Mutating a nanobody against an Enterococcus DUF7448 protein

The starting design is a 112-residue nanobody that meets its target, a DUF7448 domain-containing protein from Enterococcus, with all three CDR loops. All structures and binding outcomes here are computed, and none has been measured. Numbering runs sequentially along each chain, not by an antibody scheme.

Target: MWKDYVSLKELKKDLIFKKIVEWSESELILEDGTKLEVVCSEYDCCAYAGGEFKNVKLDAVITDIKIFDKGKRGYNGDGHTSYAEVVVYHNRNEIAKAKCTANDGNGGYYYSVCALKVKDKLCVVTDA

Starting design: EVQLVESGGGLVQAGGSLRLSCVASGISIRNHIFAWYRQPPGNERDWVATILFKRIDYADSVKGRFTVSRDNAKNTLYLQMNSLEPEDTATYYCWDNNDDIWGQGTLVTVSS

Predicted structure:
Amino acid sequence: MWKDYVSLKELKKDLIFKKIVEWSESELILEDGTKLEVVCSEYDCCAYAGGEFKNVKLDAVITDIKIFDKGKRGYNGDGHTSYAEVVVYHNRNEIAKAKCTANDGNGGYYYSVCALKVKDKLCVVTDA
Amino acid sequence: EVQLVESGGGLVQAGGSLRLSCVASGISIRNHIFAWYRQPPGNERDWVATILFKRIDYADSVKGRFTVSRDNAKNTLYLQMNSLEPEDTATYYCWDNNDDIWGQGTLVTVSS
């Protein structure tokens, strides 16, 4: 398996039915010490990717995670940026959200990948 | 249900060309890492190429002769094989890294 990229279904196995006990812009920390991070897992040159959690509800049990494609914008020398949202649920209620981006750099000649990371596993959120 | 279906295999003379296709269903191939493998008769499965976002890596034995591409609109991966040699005879498989799903394979036979 290349760089341990997995599907969201596989990534969720380490996360569901655990409480969020701490958070920052780039990560959620669960009750058993598991970290869910938003990272730039690949990049070239001037491209970048990443995301930020906001308004995280502590002591809420994760029951699902979904990734929503929010489209791609830009061109004419500025490159393109792909947008996505990672939403963490407790019984259909949003308990955390990360707004994520990936950019393909000047002229669109480069690339980047925004991914969720848990332990050694990566799940692509968006790429450009 | 995620499925990968390879096609395009067949009998070809040495020096010839073939184009293999891998059609995905049940997933979008966007955001997934895919690879081509091959299994020569009576041997283990060998890595051929990996397509990673905008980057493609090839095994040394096929570099310069084989080209991988994807068509997101058709949800299809391609393997263009040129300058085929009898040693390229194998069943060729596509693999979805992120779901750990294999296709059923398509047989390529290169005659001398």
């Amino acid at each position: 398996m290349w760089k341990d990229y997995v599907s969201l279904k596989e990534l969720k196995k380490d996360l569901i039915f655990k409480k969020i006990v701490e958070w920052s812009e780039s990560e959620l920390i669960l009750e058993d010490g598991t970290k869910l991070e938003v990272v730039c897992s690949e990049y070239d040159c001037c491209a970048y990717a990443g995301g930020e959690f906001k308004n995280v509800k502590l002591d809420a049990v994760i029951t699902d995670i979904k990734i929503f494609d929010k489209g791609k914008r830009g061109y004419n020398g500025d490159g393109h940026t792909s947008y996505a949202e990672v939403v963490v649920y407790h019984n259909r209620n949003e308990i955390a959200k990360a707004k994520c981006t990936a950019n393909d750099g000047n002229g669109g000649y480069y690339y980047s990948v925004c991914a969720l990371k848990v332990k050694d596993k990566l799940c692509v959120v968006t790429d450009a | 249900e995620v499925q990968l279906v390879e096609s395009g295999g067949g009998l070809v003379q040495a020096g010839g060309s073939l184009r293999l296709s891998c059609v995905a269903s049940g997933i979008s191939i966007r955001n997934h890492i895919f690879a081509w493998y091959r299994q020569p008769p009576g041997n283990e499965r060998d890595w051929v190429a990996t397509i990673l976002f905008k980057r493609i890596d090839y095994a040394d034995s096929v570099k310069g002769r084989f080209t991988v591409s994807r068509d997101n609109a058709k949800n299809t991966l391609y393997l263009q094989m040129n300058s085929l040699e009898p040693e390229d005879t194998a069943t060729y498989y596509c693999w979805d890294n992120n779901d750990d799903i294999w296709g059923q394979g398509t047989l390529v036979t290169v005659s001398s």

In CDR1, Arg30 forms a salt bridge with target Asp69, and Asn31 rests on target Val124. In CDR2, Phe53 lies against target Tyr5, Val113, Val124 and Asp127, while Lys54 pairs with target Asp104. CDR3 follows the target's N-terminal loop. Each mutant alters the working design, the best binder so far, and is compared with it.

1. Does p.Phe53Leu in CDR2 cost us anything in binding? Result: yes, predicted binding falls. The binder's ring lay across a largely hydrophobic patch, including target Tyr5, Val113 and Val124. Leucine may fill that space less well, though the mutant cannot be placed reliably.

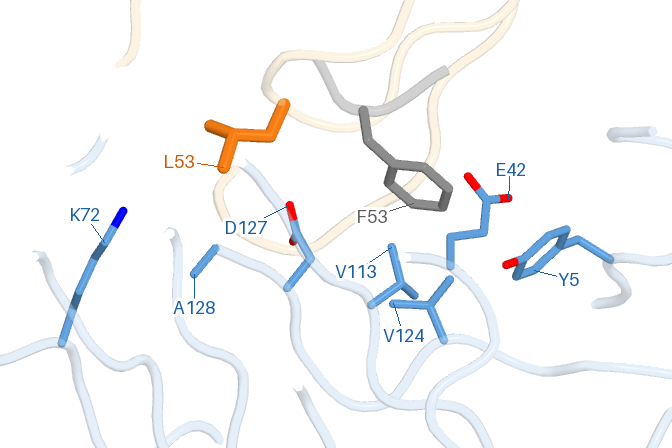
The p.Phe53Leu site, old side chain gray and new orange, with target residues including Tyr5, Val113 and Val124 in blue. These views use one predicted model apiece and draw its polar contacts as dashes; the text goes by what most predictions agree on, which may be fewer bonds.

2. What does p.Arg30Tyr in CDR1 do to affinity? Result: it lowers predicted affinity. Uncharged tyrosine cannot replace the salt bridge to target Asp69, a plausible cause, although the mutant's position is uncertain.

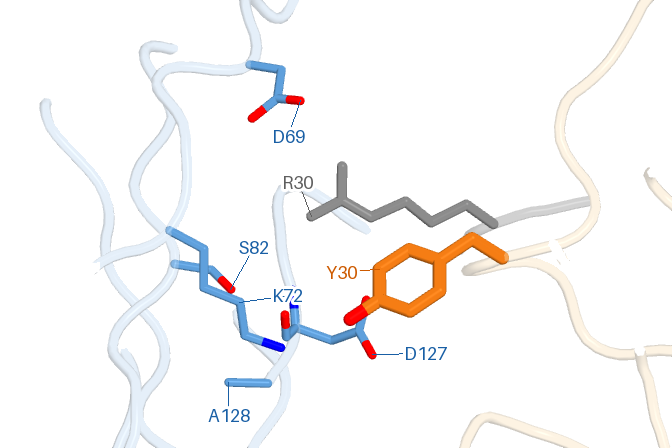
The p.Arg30Tyr mutant laid onto the earlier pose, near target Asp69 and Lys72.

3. With p.Asp100Phe in CDR3, would the binder hold on more firmly? Result: no, less firmly, by prediction. Binder Asp100 had no consistent partner and the mutant has no dependable pose, so contacts do not explain the drop.

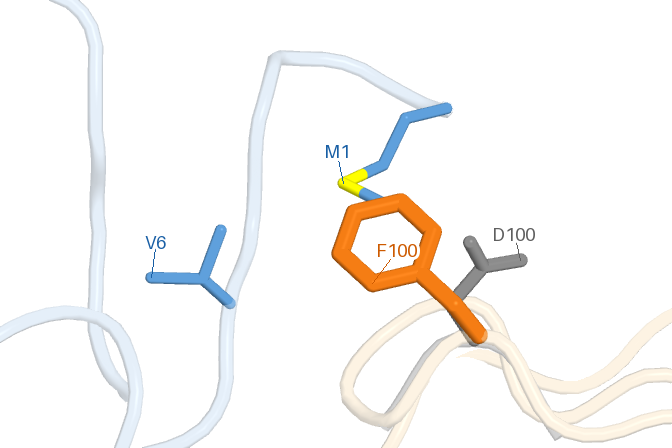
The p.Asp100Phe mutant laid onto the earlier pose, near target Met1 and Val6.

4. Do p.Leu52Phe and p.Asp57Leu, both in CDR2, cost any binding? Result: no, predicted binding holds. Binder Phe52 keeps target Trp2 and adds Tyr5, while position 57 still only grazes that tryptophan. Binder Asn31 reaches target Asp127, but other contacts with target Trp2 and Val6 disappear, perhaps cancelling the gains. Neither mutation is kept.

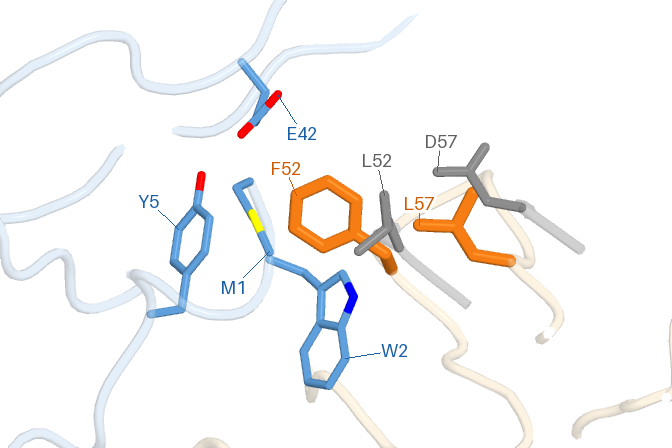
The p.Leu52Phe and p.Asp57Leu sites with target Trp2 and Tyr5.

5. What does p.Asn31Gln in CDR1 do to affinity? Result: predicted affinity drops. Asparagine rested against target Val124. The longer glutamine may crowd that strand, but its placement is unresolved.

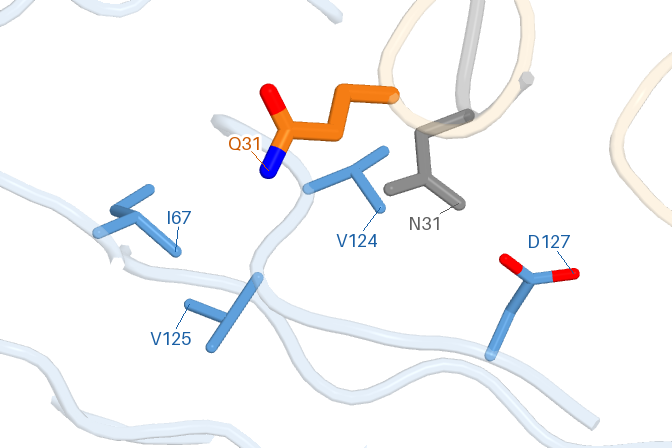
The p.Asn31Gln site with target Val124, Val125 and Asp127.

6. Would p.Asn97Gly in CDR3 give a firmer hold? Result: no, the modelled hold is weaker. Asparagine hydrogen-bonded to the backbone of target Trp2 and Tyr5. Glycine removes the side chain and may loosen the loop; no trustworthy pose emerges.

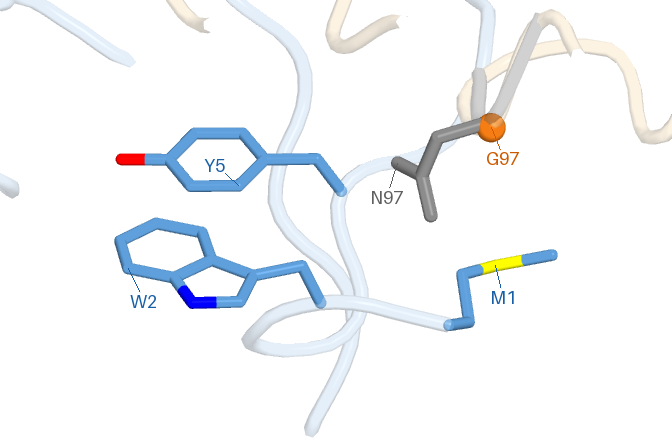
The p.Asn97Gly mutant laid onto the earlier pose, near target Trp2 and Tyr5.

7. Is there a price for p.Arg30Lys in CDR1? Result: no, predicted binding is about the same. Lysine preserves the salt bridge to target Asp69, suggesting that positive charge matters more than its exact shape. Arginine stays.

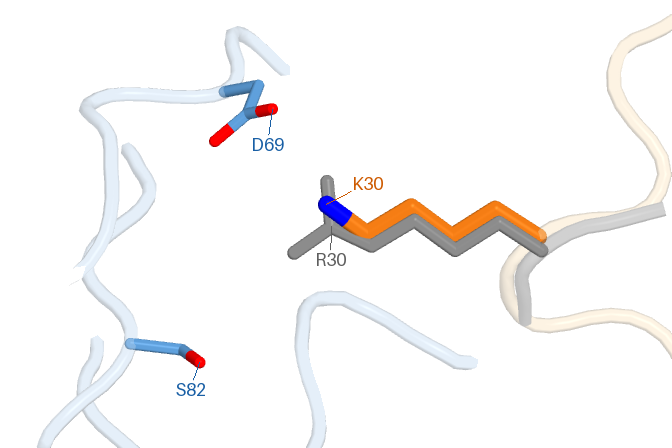
The p.Arg30Lys site with target Asp69 and Ser82.

8. What do p.Phe53Tyr in CDR2 and p.Asn98Gly in CDR3 do to affinity? Result: they lower it in the prediction. One adds a hydroxyl at the hydrophobic patch; the other removes a side chain that lay against target Tyr5 and Val6. The pose is unreliable, and either could be responsible.

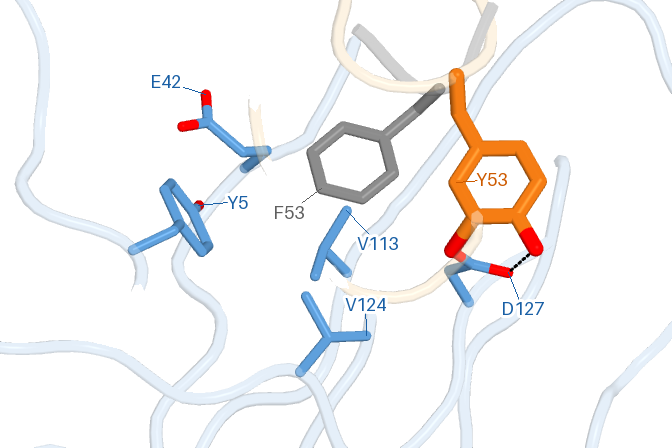
The p.Phe53Tyr site with target Tyr5, Val113 and Val124.

9. Had the binder carried p.Asn98His in CDR3, would it grip more firmly? Result: no, about as firmly, by prediction. The tie is doubtful, since the mutant cannot be positioned well enough to tell whether the contacts with target Tyr5, Val6 and Ser7 survive. Asparagine stays.

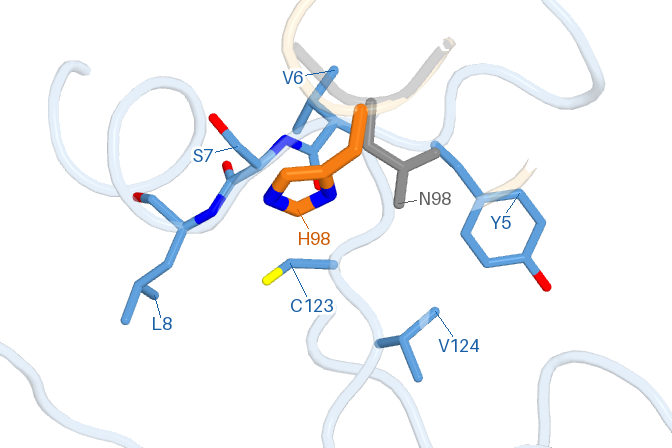
The p.Asn98His mutant laid onto the earlier pose, near target Tyr5, Val6 and Ser7.

10. Does p.Asn31Ser in CDR1 cost any binding? Result: no, it brings a large predicted gain. Where asparagine touched target Val124, serine sits against Thr126 and hydrogen-bonds to the side chain and backbone of Asp127. Its small size probably lets it nestle against this strand. Binder Ser28 gains a hydrogen bond to target Asp69 and binder Arg55 a salt bridge to target Glu42, while binder Lys54 lets go of target Asp104 and Gly108. This becomes the working design.

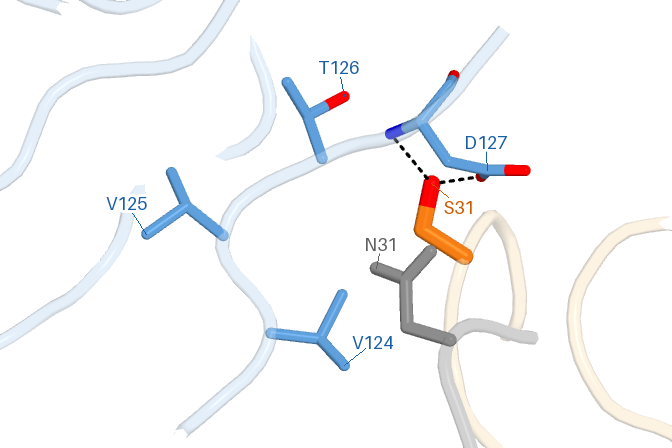
The p.Asn31Ser site with target Val124, Thr126 and Asp127.

11. What does p.Asn97Gly do to affinity on this background? Result: predicted affinity falls sharply. The hydrogen bond to target Tyr5 gives way to a backbone pairing with target Ser7. Binder Ser28 loses target Asp69 and binder Trp95 loses target Trp2, suggesting that the disturbance spreads beyond the mutated residue.

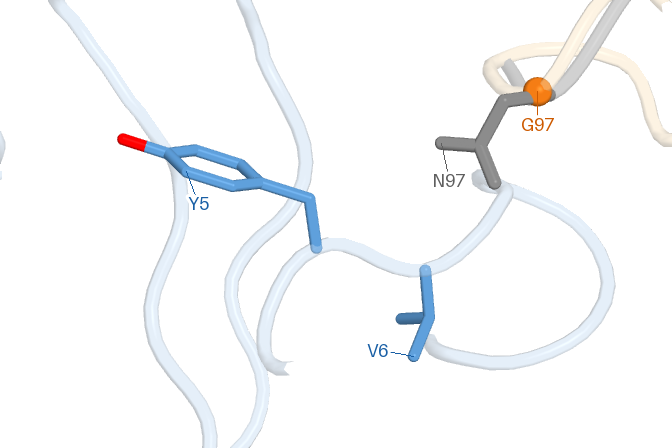
The p.Asn97Gly site with target Tyr5 and Val6.

12. Would p.Ser31Asn in CDR1 with p.Arg55Ser in CDR2 tighten the hold? Result: no, the predicted hold is far weaker, with no settled pose. The pair removes the hydroxyl bonded to target Asp127 and the charge paired with target Glu42. Mutant 10 implicates the reversal at position 31, but the arginine's share is unknown.

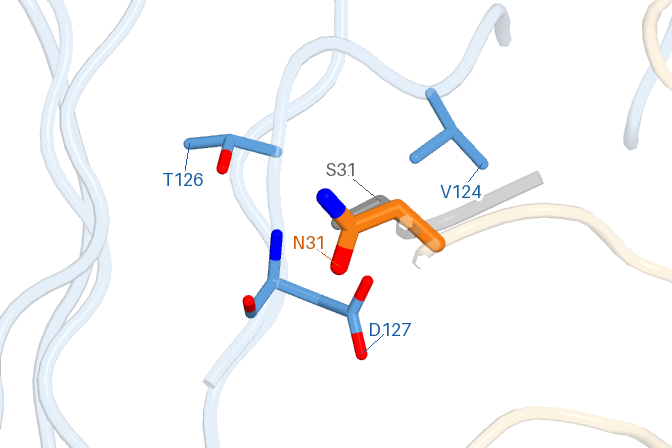
The p.Ser31Asn site with target Thr126 and Asp127.

13. Does p.Asp57Arg in CDR2 cost anything? Result: no, computed binding holds. Arginine leans on target Trp2, which aspartate only brushed, but binder Trp95 loses that same ring. The exchange appears even, and aspartate stays.

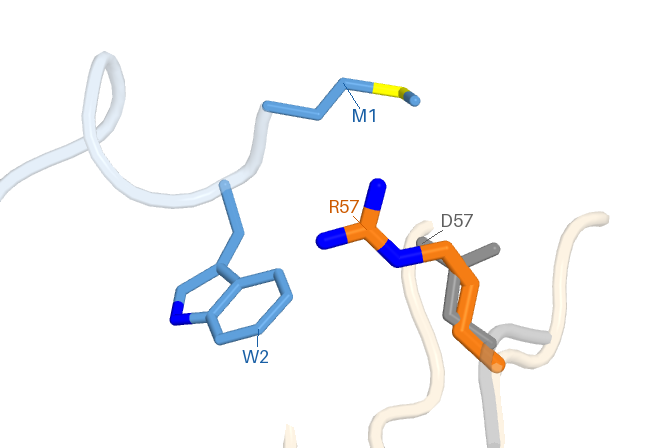
The p.Asp57Arg site with target Met1 and Trp2.

14. What does p.Asp100Leu in CDR3 do to affinity? Result: it greatly lowers predicted affinity and leaves the pose uncertain. Aspartate merely skimmed target Ser7, which hardly explains the loss. With phenylalanine also faring poorly, the loop may need a polar or charged residue here.

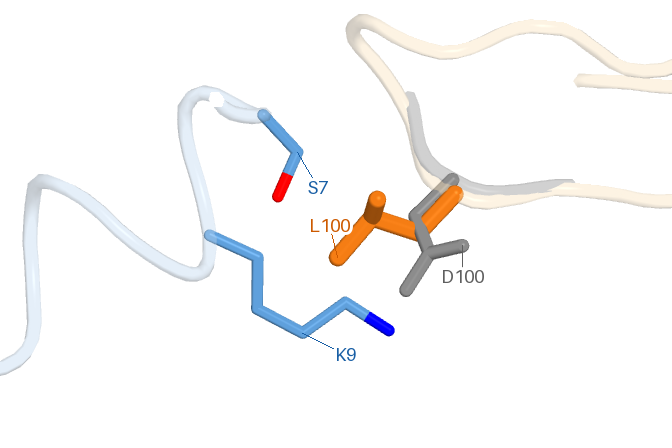
The p.Asp100Leu mutant laid onto the earlier pose, near target Ser7 and Lys9.

15. Would p.Ile33Leu in CDR1 with p.Phe53Gly in CDR2 make the hold firmer? Result: yes, the predicted hold is firmer. Binder position 33 keeps target Tyr5 and trades Val124 for Trp2. Glycine gives up nearly all the ring's contacts, but binder Leu52 takes over target Val113, Val124 and Asp127. Removing the ring may make room for this neighbor, as leucine or tyrosine at 53 would not. Neither mutation is tested alone, and both enter the working design.

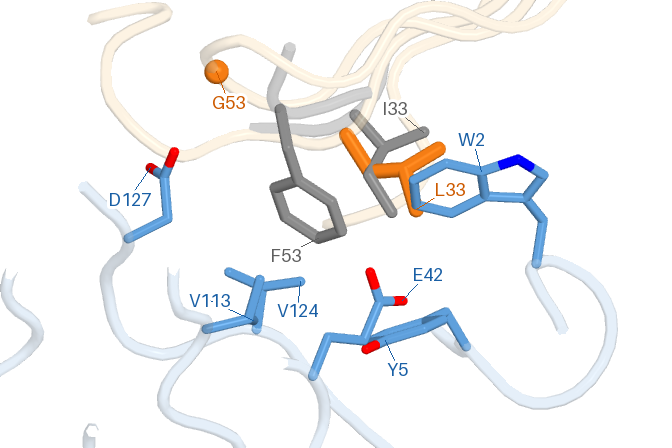
The p.Ile33Leu and p.Phe53Gly sites with target Trp2, Tyr5, Val113 and Val124.

16. Do we lose binding with p.Asn97Ile in CDR3? Result: no, predicted binding improves. Isoleucine leaves target Tyr5, settles against Val6 and pairs backbones with Ser7, while binder Asn98 gains a hydrogen bond to the backbone of target Val124. Glycine also reached that serine, so hydrophobic bulk against the valine probably makes the difference. The mutation is carried forward.

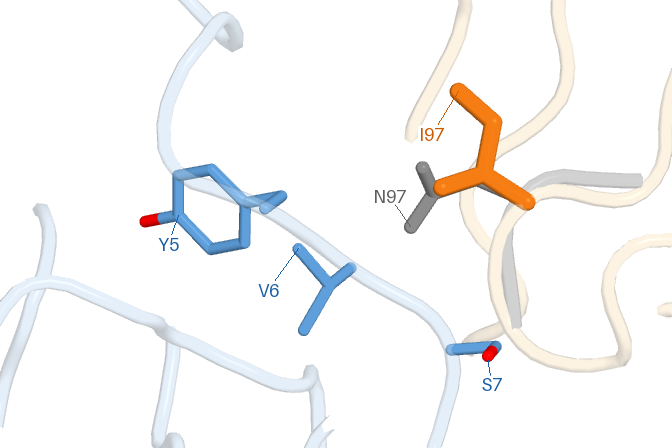
The p.Asn97Ile site with target Tyr5, Val6 and Ser7.

17. What do p.Arg30Asp in CDR1 and p.Arg55Val in CDR2 do to affinity? Result: predicted affinity drops steeply, with no reliable pose. The arginines formed salt bridges with target Asp69 and Glu42, and binder Arg55 also lay against target Trp2 and Tyr111. Aspartate facing aspartate would probably repel, but the two effects cannot be separated.

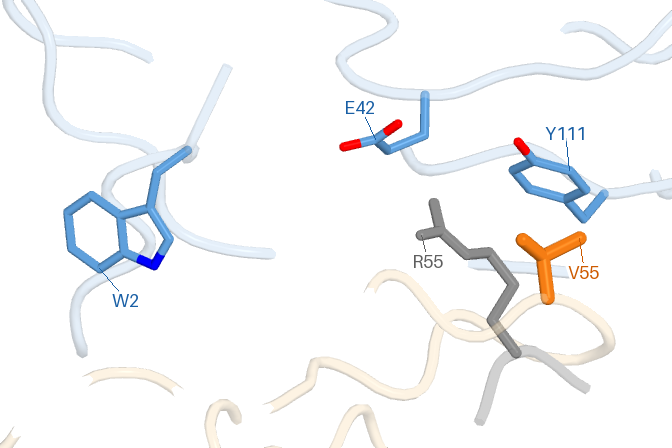
The p.Arg55Val site with target Trp2, Glu42 and Tyr111.

18. With p.Asn98Phe in CDR3, would the binder hold more firmly? Result: no, much less firmly, by prediction. The backbone pairing with target Leu8 survives, and the ring meets target Leu8, Ile67 and Cys123. However, the hydrogen bond to target Val124 goes, and binder Ser31 loses target Thr126. The added bulk may displace the binder from that strand.

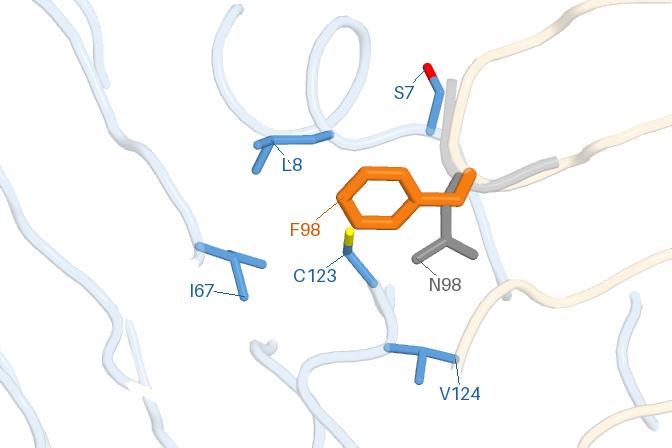
The p.Asn98Phe site with target Leu8, Ile67, Cys123 and Val124.

The best design overall is mutant 16, carrying p.Asn31Ser, p.Ile33Leu, p.Phe53Gly and p.Asn97Ile. Its interface is confidently modelled, and its predicted binding is far better than that of the start.

Final design: EVQLVESGGGLVQAGGSLRLSCVASGISIRSHLFAWYRQPPGNERDWVATILGKRIDYADSVKGRFTVSRDNAKNTLYLQMNSLEPEDTATYYCWDINDDIWGQGTLVTVSS

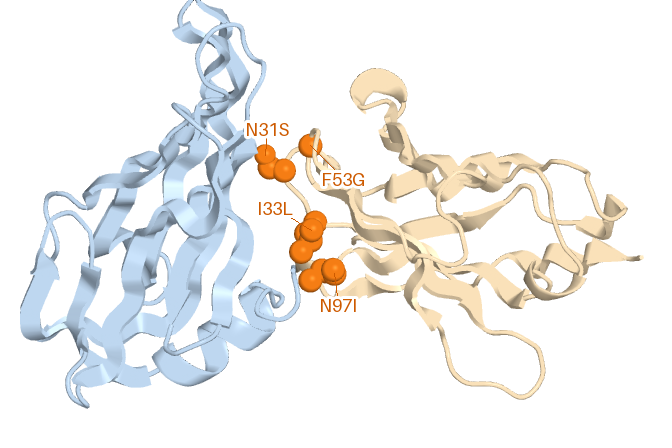
The final complex, target pale blue and binder pale orange, with side chains that differ from the start as orange spheres.

What does this target want from a binder? The predictions favor a small hydroxyl at binder position 31 for target Thr126 and Asp127, and a positive charge at 30 for target Asp69. They favor leucines at 33 and 52, together with glycine at 53, covering target Trp2, Tyr5, Val113 and Val124. In CDR3 they favor isoleucine at 97 against target Val6, and asparagine at 98 bonding to the backbone of target Leu8 and Val124. Binder Lys54 and Arg55 pair with target Asp104 and Glu42 in the final model, though neither is tested alone.

The predictions argue against losing the charge at 30, amide side chains at 31, simply swapping the ring at 53 for leucine, glycine at 97, phenylalanine at 98, and large hydrophobic residues at 100.